Biochemist: The target is a TIGR01244 family sulfur transferase from an unclassified Gilvimarinus: MSYQFLSSDFAVSGQIDSNTLAALVGQGFSDVICNRPDGESDEQPSAEQIAASAADCGLTVHYVPVTPGQFKAEDAISVGRIIASAKGKVLGYCRTGNRSSHLWAIDQLLRGVNQCELEELGQRAGFDLSQVLTLFNRDDITGCEAAEVSASKTPGRQS

The starting nanobody is: QVQLVEYGGGSVQAGGYLRLSCVASGSTSGIVIMGWYRQAPGKERELVASIYDTGIPNYADSVKGRFTISRDNAKNTVYLQMNSLKPEDTAVYYCAALDLLVQIRRYWGQGTQVTVSS

This is the structural model for those sequences.
Amino acid sequence: MSYQFLSSDFAVSGQIDSNTLAALVGQGFSDVICNRPDGESDEQPSAEQIAASAADCGLTVHYVPVTPGQFKAEDAISVGRIIASAKGKVLGYCRTGNRSSHLWAIDQLLRGVNQCELEELGQRAGFDLSQVLTLFNRDDITGCEAAEVSASKTPGRQS
Amino acid sequence: QVQLVEYGGGSVQAGGYLRLSCVASGSTSGIVIMGWYRQAPGKERELVASIYDTGIPNYADSVKGRFTISRDNAKNTVYLQMNSLKPEDTAVYYCAALDLLVQIRRYWGQGTQVTVSS
Repeated sequence: MSYQFLSSDFAVSGQIDSNTLAALVGQGFSDVICNRPDGESDEQPSAEQIAASAADCGLTVHYVPVTPGQFKAEDAISVGRIIASAKGKVLGYCRTGNRSSHLWAIDQLLRGVNQCELEELGQRAGFDLSQVLTLFNRDDITGCEAAEVSASKTPGRQS
Repeated sequence: QVQLVEYGGGSVQAGGYLRLSCVASGSTSGIVIMGWYRQAPGKERELVASIYDTGIPNYADSVKGRFTISRDNAKNTVYLQMNSLKPEDTAVYYCAALDLLVQIRRYWGQGTQVTVSS
């Protein structure tokens, strides 16, 4: 199974199935977040099917569905709360892991983590977080947006 | 509109302690996250600790075990207990609050100086 860590406690992946759940427990995972709405493809296991199999292994599954391109701060903060309260590592999944990585990054940004740092973490894990982070960094206080877009237009600032 | 006022900054010797507080006033019902951030001269502002409205805290690695964040929702106040202070903790400390009631809005305090001398 292929997943990518974004932090010590949180990893993302594409669609999972019941075959991977026991291995996740053995690797120290306690929680799974399903960010993929049911019914995106005909062959997709439902979140309920994954949750039933996960309960047999002692994993908790959370359903926080996100339609592609429709990120909400409330969903990102829900993901952050789940990660913060989990007893072990948390796996977020969607079709490819991309939506899950974006929700994590939005929550981190809203808590004041630097946008450039988050973009670097995303890049190492194979995700481009720059557009969504720019969208959600509306007060431009903690953002790489000032370094990337505004650096040439806002002279006198470092970073 | 939310206003944040920090209290408790000052100068201490290494190994000492300080307790910061931040009082939120105004339209505070939509605040979901409060936190403390710091900025040393020539460095970027960084998260020190944050706390969800549920009371679950989060800490930067550099302060784990030394700093404790807590929140009194009835008083709209967040606290930072800073123990075992080090010279590298010297910075301006900012309180922040994230409001989601109508739309995403972050509010910042004016900052309070913390100076730790060796």

Structural biologist: All structures and binding outcomes here come from computed models of the complex, not from measurements.

Biochemist: Suppose Y52V is introduced into the binder. What happens to its binding?

Structural biologist: It probably weakens greatly. In CDR2, Tyr52 rests against the target's Ile77, Gly80, Arg81 and Arg111 and hydrogen-bonds to its Asp107. The valine candidate cannot be placed reliably, presumably because such a short, nonpolar side chain cannot replace those interactions. The starting design remains our template.

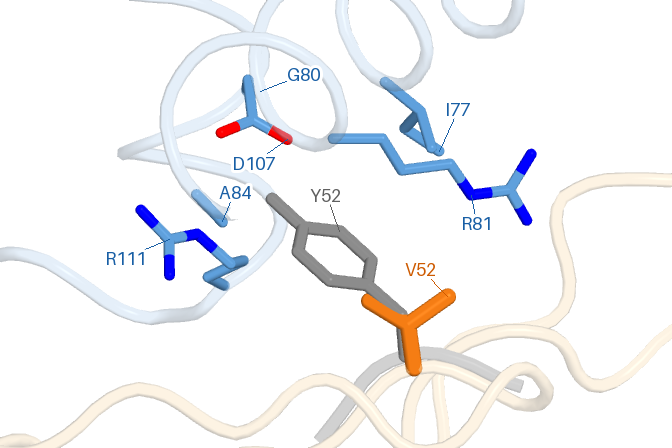
Y52V laid onto the earlier pose near target Ile77, Asp107 and Arg111, with the old side chain gray, the new one orange and target residues blue. Here and below, any dashes link polar atoms that lie close in one sampled model; some don't hold up in repeat predictions, and the text doesn't count them.

Biochemist: Is S50P likely to strengthen binding?

Structural biologist: No, it probably weakens it. Ser50 in CDR2 only grazes target Arg111, yet with proline no dependable binding arrangement emerges. Proline restricts the backbone and lacks an amide hydrogen, so it may distort this stretch.

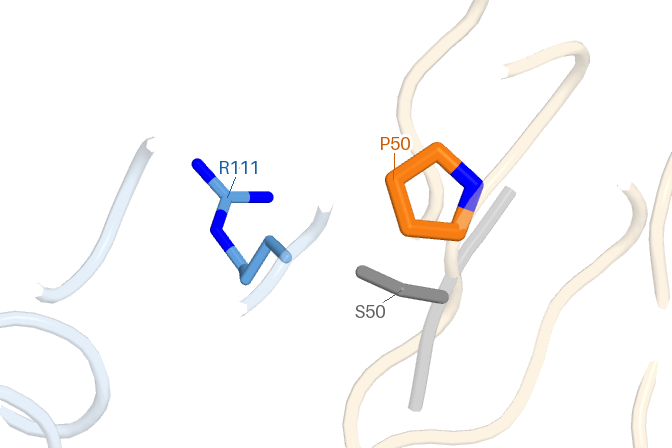
S50P beside target Arg111.

Biochemist: What is the net effect of altering the template to give the Q103G candidate?

Structural biologist: A predicted gain in binding, so this becomes the template. Neither residue at this CDR3 position touches the target consistently, though binder Arg45 picks up a contact with target Pro155. Glycine might let the loop settle differently, but the contacts give no clear explanation.

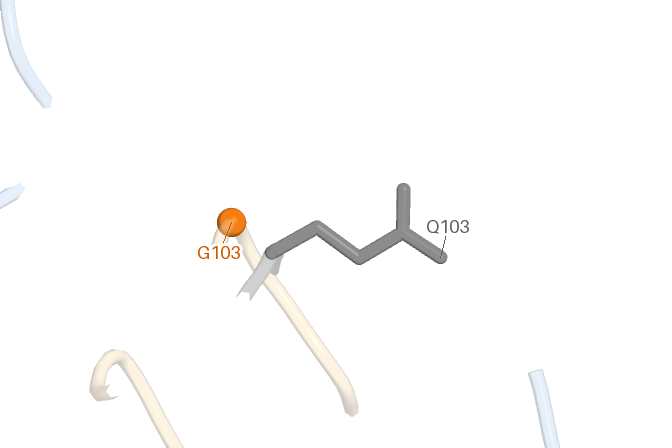
Q103G, with no target residue near enough to draw.

Biochemist: Suppose T54E goes in. What happens?

Structural biologist: Binding probably weakens. Thr54 in CDR2 only brushes target Arg81, whereas glutamate lies against it and forms a salt bridge. However, binder Ile56 loses contact with target Ser85. The new charge pair may not repay that loss and the cost of shedding water.

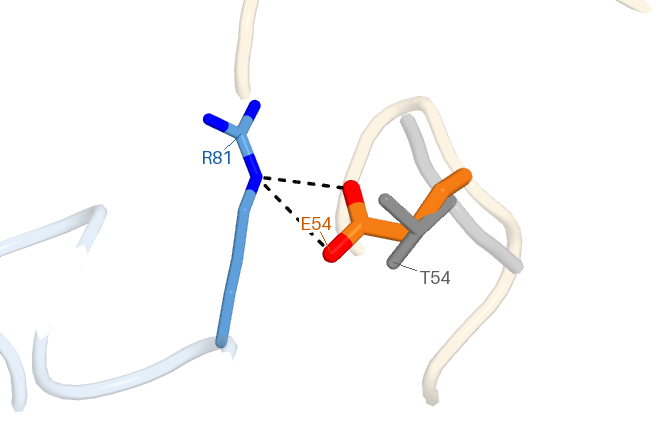
T54E beside target Arg81.

Biochemist: Is Y107H likely to strengthen binding?

Structural biologist: No, it is expected to weaken it. Neither tyrosine nor histidine at this CDR3 position makes a lasting contact with the target, so the contacts leave this result unexplained.

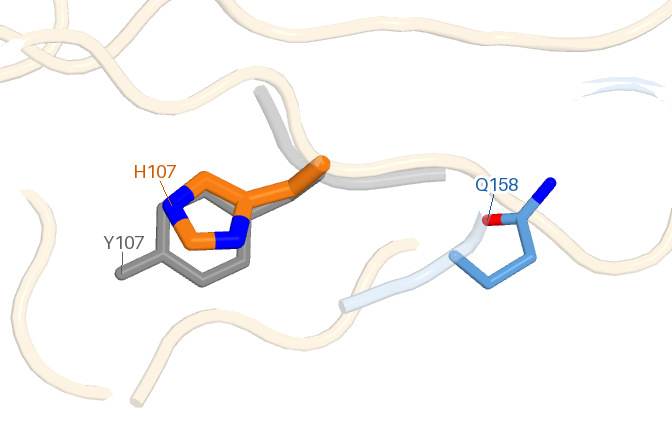
Y107H with target Gln158.

Biochemist: What is the net effect of L100T?

Structural biologist: A large predicted loss. Leu100 in CDR3 covers the target's helical residues Ala73, Glu74 and Ile77, while threonine only skims Glu74 and Ile77. Binder Ile33 and Tyr52 also lose target Ile77, and binder Ile56 loses target Ser85. This patch seems to need a larger, more hydrophobic side chain than threonine.

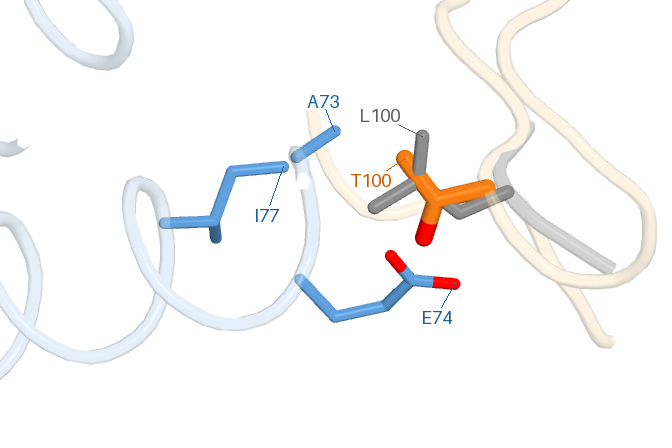
L100T with target Ala73, Glu74 and Ile77.

Biochemist: Suppose the binder carries N58L. How does it fare?

Structural biologist: Binding likely improves greatly, and this becomes the template, with Q103G retained. Both side chains at this CDR2 position lie against target Arg111, but leucine may better suit the hydrocarbon part of the arginine. Binder Ser50 and the backbone of binder Ile56 gain hydrogen bonds to that arginine. These changes apparently outweigh binder Tyr52 losing its hydrogen bond there and binder Arg45 leaving target Pro155.

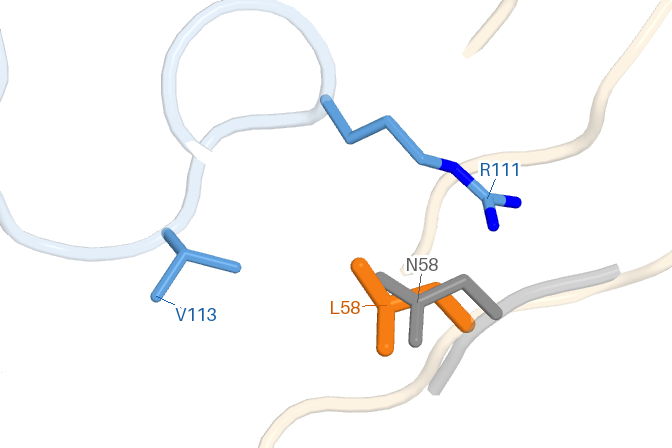
N58L with target Arg111 and Val113.

Biochemist: Is Y52F likely to strengthen binding?

Structural biologist: No, it probably weakens it sharply. Phenylalanine still meets target Gly80, Arg81 and Arg111, but loses the Ala84 contact and the hydrogen bonds to Asp107 and the Gly80 backbone. Elsewhere, contacts with target Ile77 and Ser85 drop away, although binder Arg106 reaches target Ile141. Since the mutation removes only a hydroxyl, that group's bonding looks important.

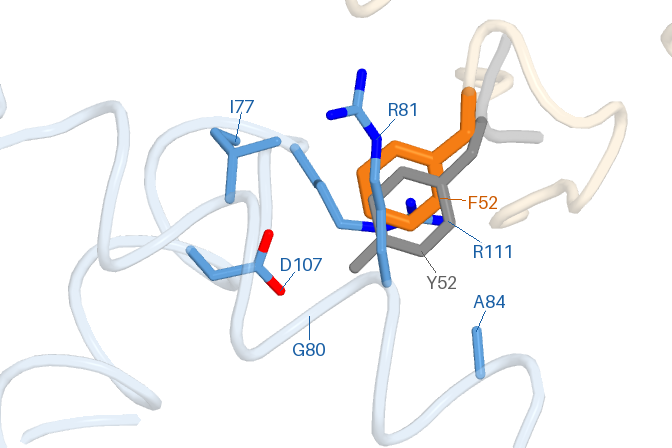
Y52F among target Gly80, Arg81, Asp107 and Arg111.

Biochemist: What is the net effect of changing the template by R106E?

Structural biologist: A net loss in modelled binding. Arg106 in CDR3 forms a salt bridge with target Asp139 and a hydrogen bond to the backbone of target Leu110. Glutamate gives up both and pairs with target Arg138 instead, apparently a poor exchange.

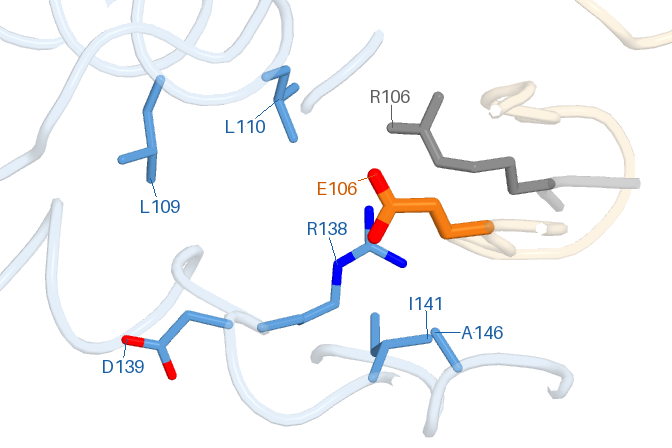
R106E near target Leu110, Arg138 and Asp139.

Biochemist: Suppose S50Q is introduced. What happens to binding?

Structural biologist: It probably falls steeply. In this template, Ser50 hydrogen-bonds with target Arg111 through both backbone and side-chain atoms. The glutamine candidate has no trustworthy placement on the target, suggesting that a longer side chain does not fit, even a polar one.

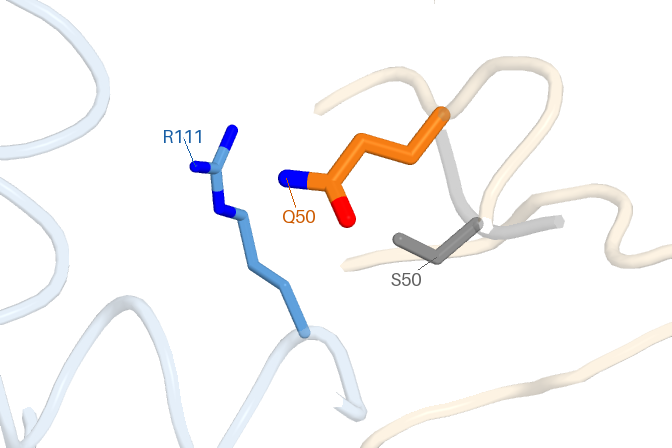
S50Q beside target Arg111.

Biochemist: Is Y52R likely to improve binding?

Structural biologist: No, it is probably neutral, so the template keeps tyrosine. Arginine retains contact with target Gly80 and Arg111 and makes a salt bridge to Asp107, but puts its positive charge near that of Arg111. The backbone of binder Pro57 gains a hydrogen bond to target Arg111 while binder Ser50 loses one, and some packing disappears. Reaching the aspartate may offset those costs.

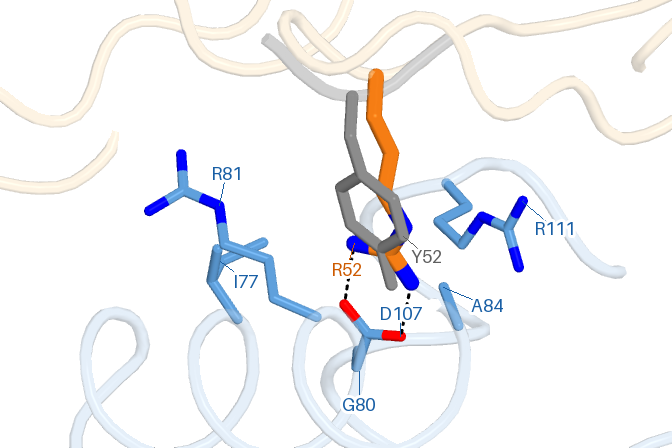
Y52R among target Gly80, Asp107 and Arg111.

Biochemist: What is the net effect of Y52N?

Structural biologist: A large computed loss. Asparagine merely brushes target Arg81, without tyrosine's packing or its bond to target Asp107. Binder Ser50 also loses a hydrogen bond to target Arg111, and new contacts with target Leu110 and Val113 do not appear to compensate. Polarity without reach seems insufficient.

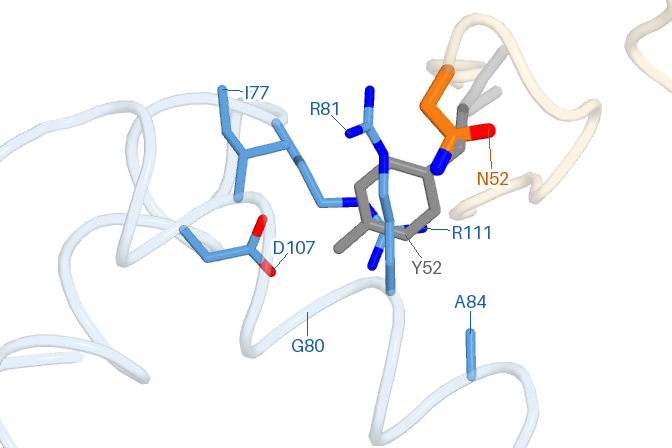
Y52N among target Arg81, Asp107 and Arg111.

Biochemist: Suppose I56L is introduced. What happens to binding?

Structural biologist: Probably little change at all, and the template stands. Either CDR2 residue touches target Ala84 and Ser85 and hydrogen-bonds through its backbone to target Arg111. Binder Tyr52 loses its contact with target Ala84, at no evident cost.

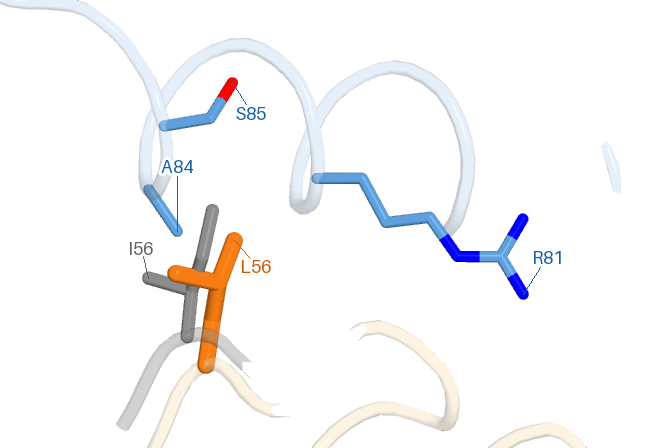
I56L near target Arg81, Ala84 and Ser85.

Biochemist: Is L100I likely to strengthen binding?

Structural biologist: No, it is probably neutral, so leucine stays. Isoleucine gives up target Ala73 but holds on to Glu74 and Ile77. Set beside the threonine result, this suggests that hydrophobic bulk matters more here than exact branching.

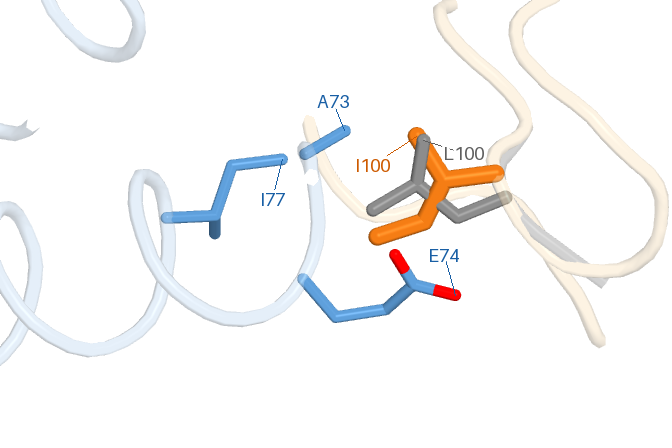
L100I with target Ala73, Glu74 and Ile77.

Biochemist: What is the net effect of the L58F mutation?

Structural biologist: A large predicted loss. Phenylalanine keeps leucine's contact with target Arg111 and adds Val113. Binder Tyr52 regains a hydrogen bond to that arginine but loses its bond to target Gly80, binder Ser50 loses a bond to the arginine, and binder Ile33 leaves target Ile77. The bulky ring may push its neighbours out of position.

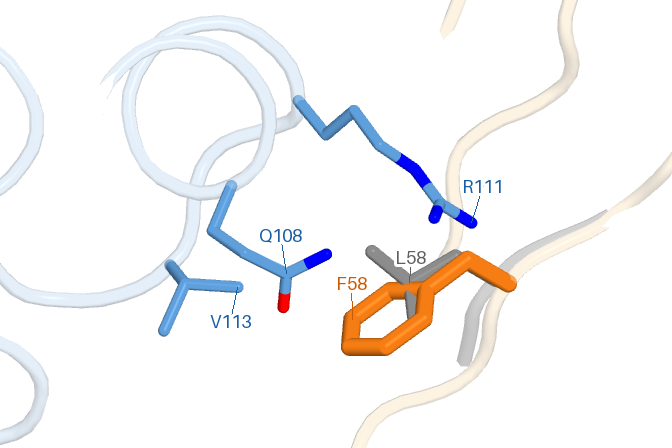
L58F near target Gln108, Arg111 and Val113.

Biochemist: Suppose the template takes L98I. What follows?

Structural biologist: Binding probably changes little, so the mutation is not kept. Leu98 in CDR3 sits against target Leu110, which isoleucine hardly reaches, and binder Arg106 loses its hydrogen bond there. New contacts from binder Ile33 to target Leu110 and binder Val32 to target Ile77 may balance that.

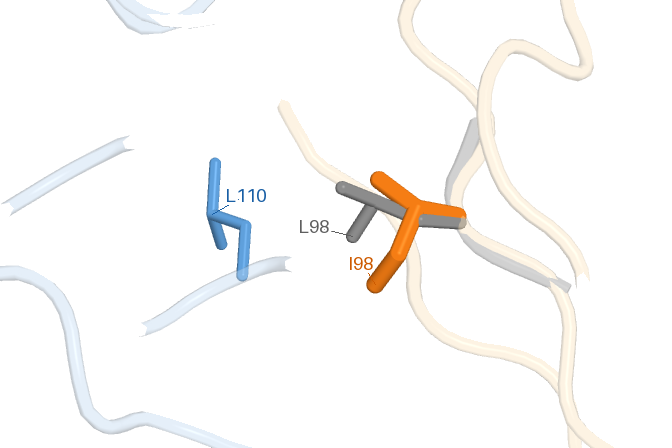
L98I beside target Leu110, with the old binder laid onto the new pose.

Biochemist: Is I56G likely to strengthen binding?

Structural biologist: Yes, likely, and this candidate becomes the template. Glycine keeps the backbone hydrogen bond to target Arg111 but gives up isoleucine's contacts with target Ala84 and Ser85, while binder Tyr52 loses its bond to target Gly80. Those losses do not explain a gain, though glycine's flexibility may let CDR2 sit with less strain.

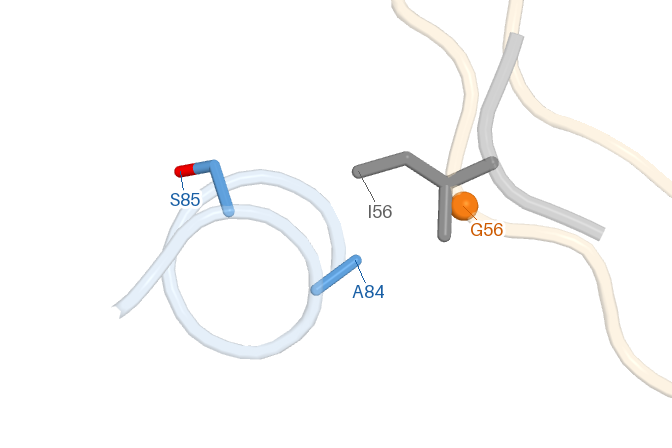
I56G near target Ala84 and Ser85.

Biochemist: What is the net effect of S50L on that template?

Structural biologist: A large expected loss in binding. Ser50 is closely hydrogen-bonded to target Arg111, and with leucine no convincing complex emerges. Leucine has no hydroxyl and, like glutamine, is probably too big for the space.

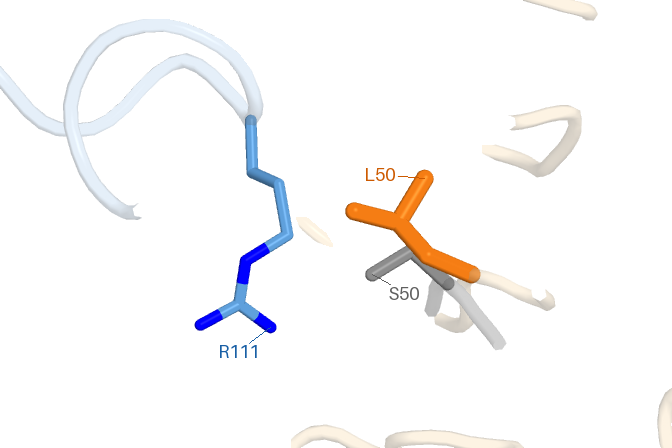
S50L beside target Arg111.

Biochemist: Which design comes out best overall?

Structural biologist: The one carrying Q103G, N58L and I56G, which has a confidently modelled interface and is predicted to bind far better than the start. Its sequence is: QVQLVEYGGGSVQAGGYLRLSCVASGSTSGIVIMGWYRQAPGKERELVASIYDTGGPLYADSVKGRFTISRDNAKNTVYLQMNSLKPEDTAVYYCAALDLLVGIRRYWGQGTQVTVSS

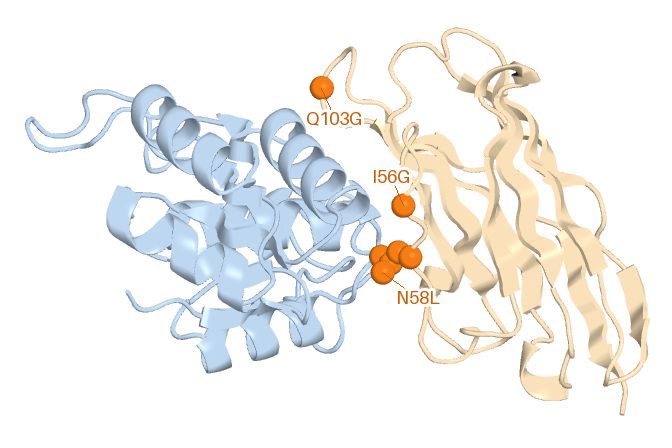
The whole final complex, with the target pale blue, the binder pale orange and the side chains that differ from the start as orange spheres.

Biochemist: So what does this target want from a binder?

Structural biologist: The predictions favor a CDR2 fitted closely around target Arg111, with a small hydrogen-bonding serine at binder position 50, glycine at 56 and leucine at 58. Position 52 appears to need a long side chain that can donate a hydrogen bond to target Asp107, with tyrosine and arginine faring about equally.

In CDR3, they favor leucine or isoleucine at 100 against target Ile77, either of those at 98 near target Leu110, glycine at 103, and arginine at 106 opposite target Asp139. Binder Asp53 also pairs with target Arg81, binder Ile104 meets target Phe136, and framework Tyr37 and Trp108 meet target Ile141, though no candidate tests these positions.

The predictions argue against proline or larger side chains at binder position 50, short side chains or phenylalanine at 52, phenylalanine at 58, threonine at 100, histidine at 107, and glutamate at 54 or 106. An added contact or salt bridge is not enough in these models when it comes at the expense of the existing fit.